# A nanobody against a Bacillaceae IDEAL domain-containing protein

The nanobody covered a mixed surface on its target, an IDEAL domain-containing protein from Bacillaceae: helical segments bearing acidic side chains, a leucine-containing loop between them, and neighbouring strands.

Target sequence: MQAEHFKIKGMEQQFVEFRYMEYNILLTRFEKIRVESSSEEARFLYFIYIFRKENKVVGKNQDKQTFNIICFNRVYHTYNEFMQNIDAILSEYILDEEELWKCLKLAKKLNPDYIRKLMNKE

Starting nanobody: QVQLQESGGGLVQAGGSLRLSCAASGTIFSIYTFGWYRQAPGKERELVAGINTSGYTNYADSVKSRFTISRDNAKNTVYLQMNSLKPEDTAVYYCAARIFSGGFKKYWGQGTQVTVSS

A model of the two together, with the target as the first chain:
């Protein structure tokens, strides 16, 4: 399981990919590059996207294609709203508690207040 | 509080079939995710099959294509159909109900023994 980020169409994207059984879970933060605001709601969008892959042979040439079958997706406008909602959603797909906590721990990397070189003592 | 009662275990020869039932009471059945777990002597309890509130299922690799989990919301019952049984499937099988509400709440049945003879 890996955390990755990339840039799309003028938004900078940070995402976490997590896999459990046949489910692929993508948790994504998009930063709105055009917006210079202190408001989180003006700067960020948070997505949860849960899908499974299905391989099919299609067309006359029997080409193999992979399709994403959407199980759940939703957008949120703040980190707090996102984290408050994804616990229950993920628990529907990740039945192992230890794996669910691993996924939620990775989701915390999407926190816009995350500071890698400065850490508050707990 | 959820109460779970498993039934349907027993002795069966290899290649045979059994159907386990888990009757749930004491709450709203439809809001729970359910799983079947098993524990063989000297081993840790392992998830065998799960079914969520929307009916999506998952299975351990060792039982895929042989076992089928289902739920009947009208009867408040979860089933595990076990086909092509092997001696390695011998274990106590537990039903578990799970809900996330400010944290995980998980409820276990007492277990039912499945013994597969060679």
């Amino acid at each position: 399981m890996q955390a990755e980020h990339f840039k799309i169409k003028g938004m900078e994207q940070q995402f976490v990919e997590f896999r459990y059984m046949e489910y692929n879970i993508l948790l994504t933060r998009f930063e709105k590059i055009r917006v210079e605001s202190s408001s989180e709601e003006a700067r960020f969008l948070y997505f949860i996207y849960i899908f499974r892959k299905e391989n099919k042979v299609v067309g006359k040439n029997q080409d193999k294609q992979t399709f994403n079958i959407i199980c759940f997706n939703r957008v949120y406008h703040t980190y707090n709203e996102f984290m408050q909602n994804i616990d229950a959603i993920l628990s529907e797909y990740i039945l192992d508690e230890e794996e669910l906590w691993k996924c939620l721990k990775l989701a915390k990397k999407l926190n816009p207040d995350y500071i890698r070189k400065l850490m508050n003592k707990e | 509080q959820v109460q779970l009662q498993e039934s349907g275990g027993g002795l069966v020869q290899a290649g045979g079939s059994l159907r386990l039932s888990c009757a749930a009471s004491g709450t709203i059945f439809s809001i729970y995710t359910f799983g079947w777990y098993r524990q063989a002597p000297g081993k840790e309890r392992e998830l065998v099959a799960g079914i969520n509130t929307s009916g999506y299922t998952n299975y351990a690799d060792s039982v895929k294509s042989r076992f089928t989990i289902s739920r009947d919301n009208a009867k408040n019952t979860v089933y595990l159909q076990m086909n092509s049984l092997k001696p390695e499937d011998t274990a106590v099988y537990y039903c578990a109900a799970r809900i996330f509400s400010g944290g995980f709440k998980k409820y276990w049945g007492q277990g039912t023994q499945v013994t597969v003879s060679s």

All structures and outcomes here were computed, and none was measured in an assay. Numbering runs sequentially along each chain and follows no antibody scheme. Each step made one edit to the current lead, the best nanobody up to that point.

## CDR1 and CDR2 beside the loops and strands

Step 1 was Thr33Tyr, in CDR1. Owing to this edit, the complex was predicted to weaken. The threonine had rested against target Leu95, whereas the tyrosine variant could not be placed reliably. A large ring may not have fitted there, though no contacts were available to confirm it. Thr33 stayed.

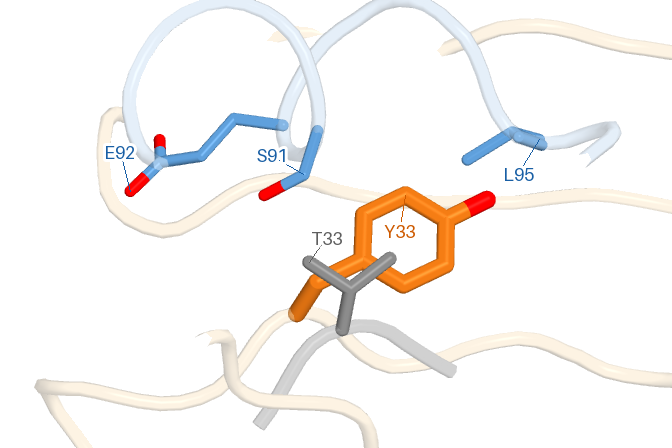
Thr33Tyr, with the old side chain in gray, the new one in orange, and target Ser91, Glu92 and Leu95 in blue. The close-ups each come from a single predicted structure, whose polar contacts are dashed; the description keeps to bonds found in a majority of the models.

Step 2 made Asn58Thr in CDR2. In this variant, the modelled bond with the target was stronger than in the current lead. Both side chains lay against target Met21, so the contacts did not explain the gain. Threonine's methyl group may have suited the nonpolar methionine better than an amide did. The edit was carried forward.

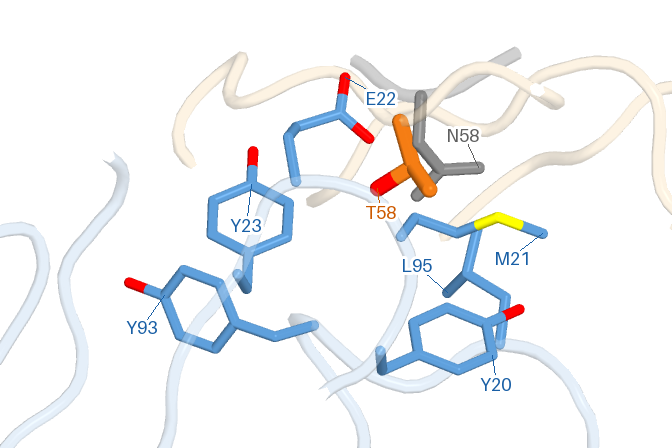
Asn58Thr among target Tyr20, Met21, Glu22, Tyr23, Tyr93 and Leu95.

Step 3 was Tyr56Asn, also in CDR2. For predicted binding to the target, it was harmful. The tyrosine had leaned on target Cys71 and Tyr93. Asparagine kept the latter contact and added a hydrogen bond there, but lost the cysteine. The new bond apparently could not repay the loss of a broad aromatic surface, and Tyr56 was kept.

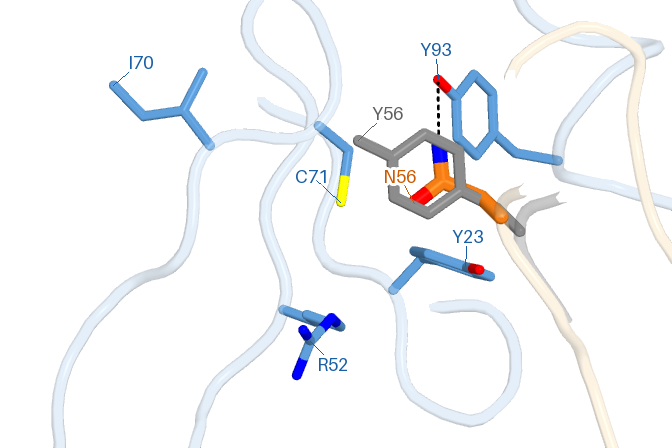
Tyr56Asn with target Tyr23, Arg52, Ile70, Cys71 and Tyr93.

## CDR3 and CDR2 along the acidic helix

Step 4 introduced Arg98Tyr in CDR3. The computed guess was that it weakened binding. Arginine had hydrogen-bonded to the backbone of target Ile94 and Leu95, while tyrosine kept only the packing against that leucine. Elsewhere, binder Thr58 traded its contact with target Met21 for a hydrogen bond to target Glu22. The rigid ring probably could not bring a donor to the loop backbone. The edit was dropped.

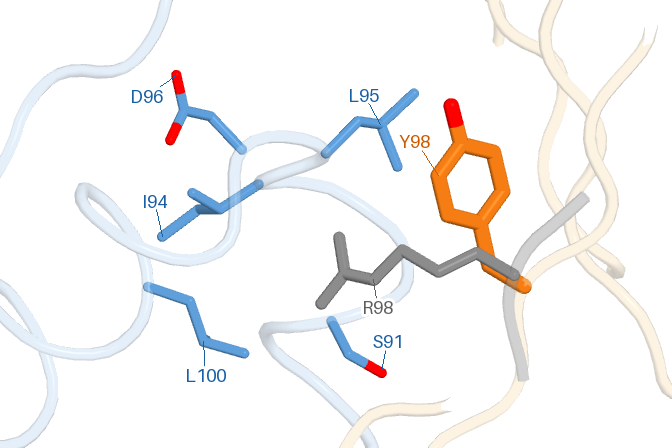
Arg98Tyr with target Ser91, Ile94, Leu95, Asp96 and Leu100.

Step 5 was Thr53Asn, in CDR2. The model suggested that it left affinity far lower than before. Threonine had nestled against target Glu92 and hydrogen-bonded to it through both backbone and side chain. The variant gave no trustworthy pose. A backbone NH and a nearby hydroxyl can hold a carboxylate together, a geometry that the longer amide probably could not reproduce. Thr53 remained.

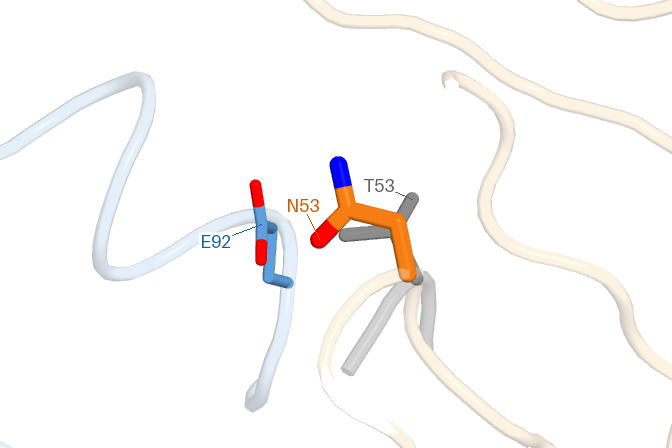
Thr53Asn beside target Glu92.

For Phe100His, made in CDR3 at step 6, the model expected binding to fall. Both rings sat against target Asp87 and Ala88, so no lost partner accounted for the result. The smaller, more polar histidine may have covered this patch of helix less well. The current lead kept phenylalanine.

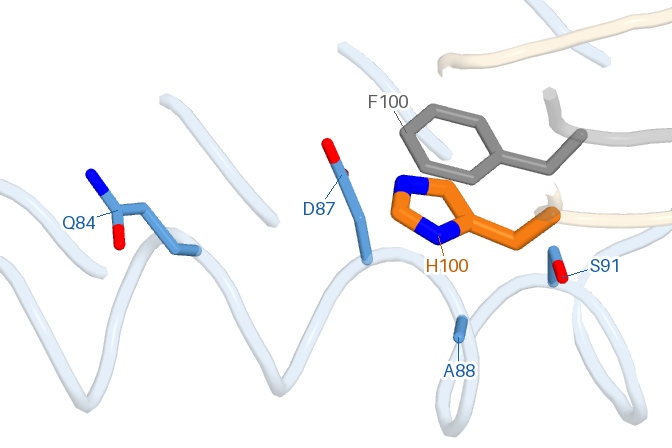
Phe100His with target Gln84, Asp87, Ala88 and Ser91.

## CDR2 around target Glu92, Tyr93 and Leu95

Step 7 was Tyr56Ser, and owing to it the modelled complex weakened. Where tyrosine had pressed against target Cys71 and Tyr93, serine only grazed target Tyr23 and Tyr93. Binder Thr58 gained a hydrogen bond to target Glu22, which did not rescue the variant. Like asparagine, serine seemed too short to fill the ring's place, and it was discarded.

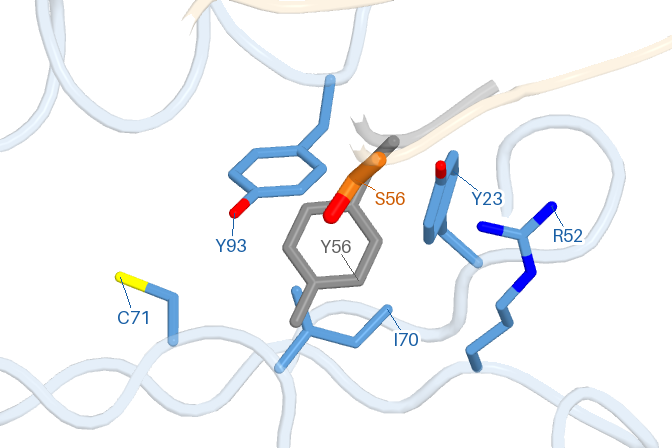
Tyr56Ser with target Tyr23, Arg52, Ile70, Cys71 and Tyr93.

Step 8 made Asn52Glu in CDR2. In this variant, predicted binding was far weaker than in the current lead. Asparagine had lain against target Glu92 and hydrogen-bonded to its backbone, but no dependable pose emerged with glutamate. A carboxylate cannot donate a hydrogen bond as an amide can, and it would probably repel the acidic target residue. The edit was not kept.

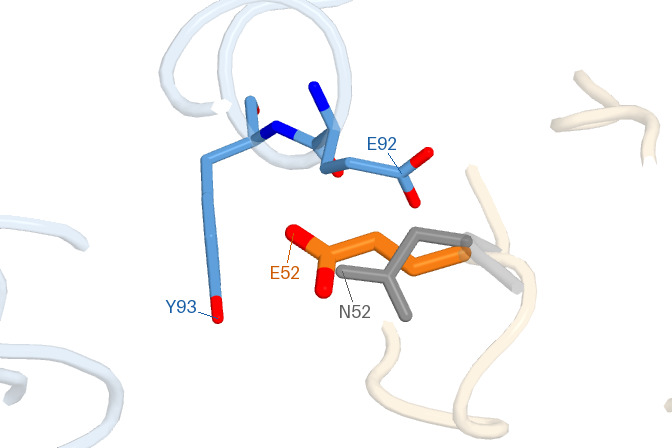
Asn52Glu, laid onto the earlier design's pose, beside target Glu92 and Tyr93.

Step 9, Tyr56His, was predicted to be harmful for binding. Histidine stayed against target Tyr93 but met target Ile70 in place of Cys71. Aromatic character alone therefore seemed insufficient. Asparagine, serine and histidine had all lost the cysteine contact, which suggested that tyrosine's size and reach mattered. Tyr56 again stayed.

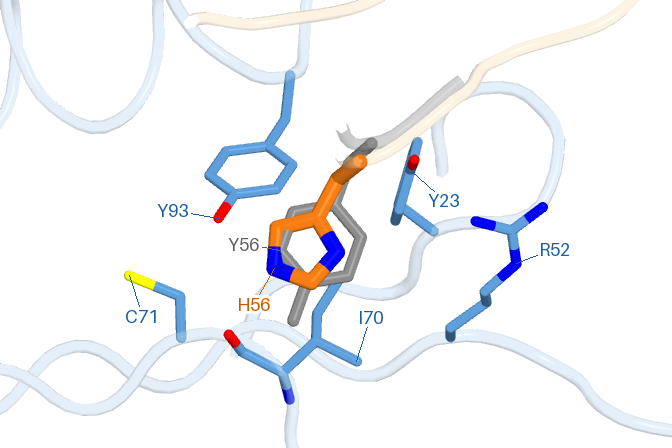
Tyr56His with target Tyr23, Arg52, Ile70, Cys71 and Tyr93.

Step 10 was Asn52Asp. The model's guess was that it weakened binding greatly. The amide that had bonded to the backbone of target Glu92 was gone, and the variant could not be positioned with confidence. Because aspartate is about the size of asparagine, negative charge or the missing donor explained both acidic variants better than bulk did. Asn52 was retained.

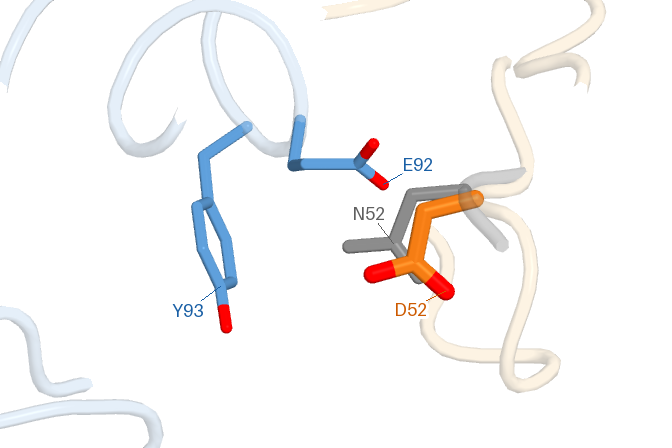
Asn52Asp, superimposed on the earlier design's pose, beside target Glu92 and Tyr93.

Step 11 placed Gly50Val at the start of CDR2. The model suggested that this left affinity much lower. Glycine had only brushed target Leu95, and the valine variant had no reliable pose. The absence of a side chain may have left room for that leucine, or allowed a backbone shape that valine disfavors. Glycine stayed.

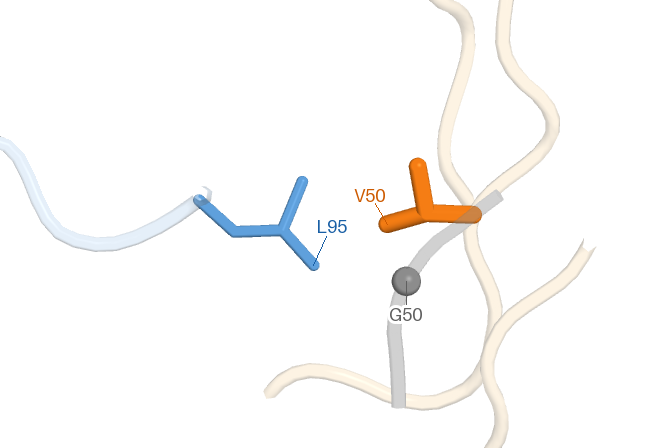
Gly50Val beside target Leu95.

## The central loop and the rim of the interface

For Thr33Val, made in CDR1 at step 12, the model expected binding to rise. In the current lead, threonine had made only glancing contact with target Glu92 and Leu95, whereas valine settled against the glutamate. Swapping a hydroxyl for a methyl preserves the small branched shape, and probably improved nonpolar packing without the bulk of tyrosine. The edit joined Asn58Thr in the current lead.

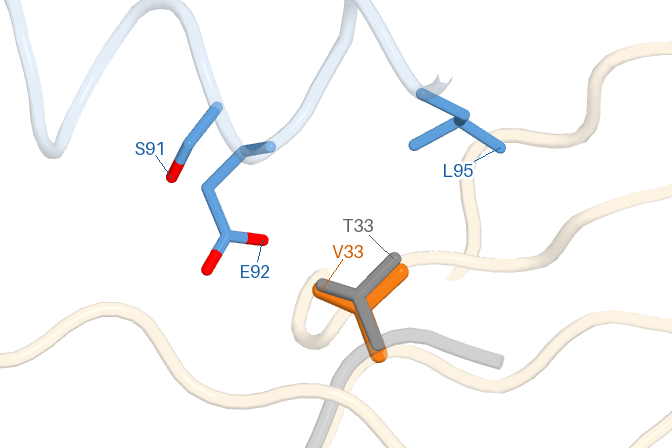
Thr33Val with target Ser91, Glu92 and Leu95.

Step 13 was Tyr59Arg, in CDR2. With this edit, the complex was predicted to stay about as stable as before. Either residue merely skimmed target Met21 and Glu22, and the added positive charge formed no salt bridge with the glutamate. The side chain seemed peripheral, and the current lead was unchanged.

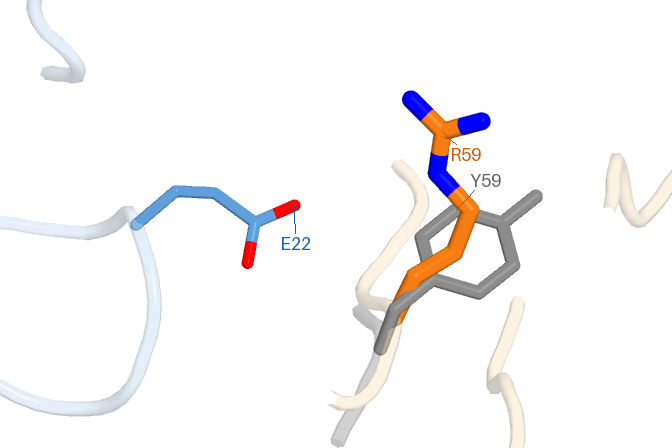
Tyr59Arg beside target Glu22.

Step 14 made Lys106Asn in CDR3. In this variant, modelled binding was about as strong as in the current lead. Lysine had scarcely reached target Glu97, and asparagine found no lasting partner, while binder Thr58 picked up a contact with target Leu95. There was apparently little to lose at position 106 in this pose. The edit was not adopted.

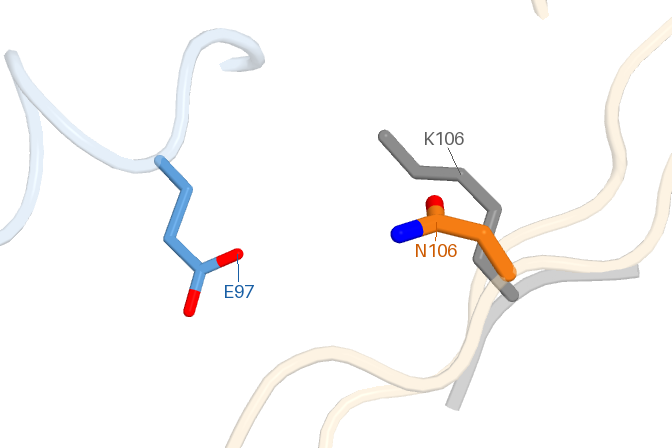
Lys106Asn beside target Glu97.

Step 15 was Arg98Asn, in CDR3. For predicted binding, it was beneficial. In the current lead, arginine had bonded to the backbone of target Ser91 and Leu95 and rested on that leucine. Asparagine kept only the hydrogen bond to the leucine's backbone.

Several contacts appeared elsewhere: binder Val33 met target Leu95, framework Tyr37 hydrogen-bonded to target Asp96, and framework Leu47 reached target Tyr20. Binder Phe104 lost its contact with target Ser91. The shorter side chain may have let the nanobody seat more closely while preserving a backbone bond, which tyrosine had failed to do. The edit was carried forward.

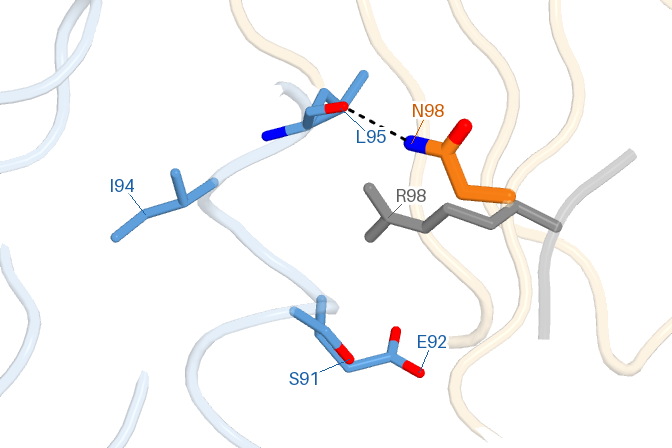
Arg98Asn with target Ser91, Glu92, Ile94 and Leu95.

Step 16 was Tyr59Lys, in CDR2. The computed guess was that it left binding essentially unchanged. Position 59 by now hydrogen-bonded to target Glu22 through its own backbone, which lysine did just as tyrosine had. Binder Lys64 lost its packing against that glutamate without evident cost. As with arginine, side-chain identity seemed to matter little, and Tyr59 stayed.

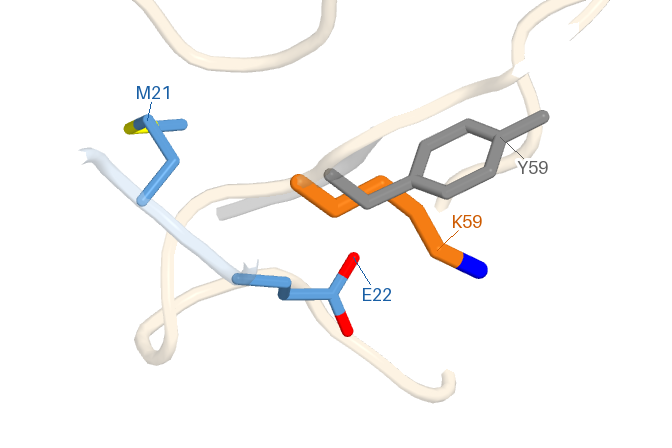
Tyr59Lys with target Met21 and Glu22.

## The interface as a whole

The best design was Thr33Val/Asn58Thr/Arg98Asn. It had a confidently modelled interface and was predicted to bind far better than the starting nanobody.

Final nanobody: QVQLQESGGGLVQAGGSLRLSCAASGTIFSIYVFGWYRQAPGKERELVAGINTSGYTTYADSVKSRFTISRDNAKNTVYLQMNSLKPEDTAVYYCAANIFSGGFKKYWGQGTQVTVSS

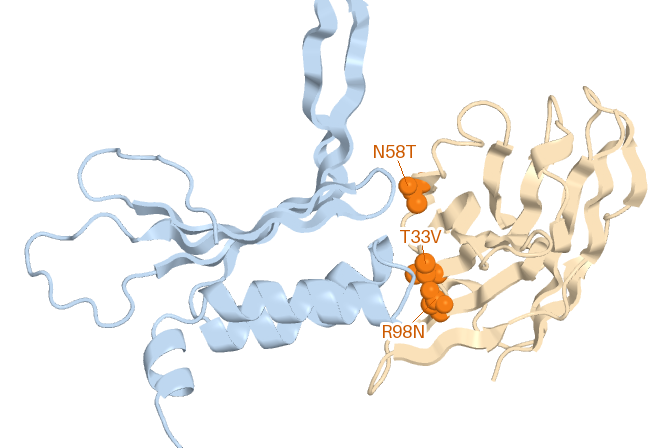
The whole final complex, with the target in pale blue, the binder in pale orange, and the side chains changed by Thr33Val/Asn58Thr/Arg98Asn as orange spheres.

The predictions favored a binder that held target Glu92 with neutral hydrogen-bond donors, Asn52 and Thr53. Around target Leu95 they favored compact binder residues: nonpolar Val33, Gly50 with no side chain, and Asn98 bonding to the loop backbone. Large aromatics suited the flanks, with binder Tyr56 against target Cys71 and binder Phe100 on the helix, while binder Thr58 suited target Met21.

Binder position 59 tolerated either positive side chain tried. Position 106 tolerated asparagine, but that test preceded the salt bridge between binder Lys106 and target Asp96 in the final model. Binder Tyr37, Leu47, Thr57, Lys64 and Phe104 also contacted the target but were never edited.

Above all, the predictions disfavored acidic residues at binder position 52, asparagine at 53 and valine at 50. Less severely, they disfavored tyrosine at 33 or 98 and smaller, more polar replacements for the rings at 56 and 100.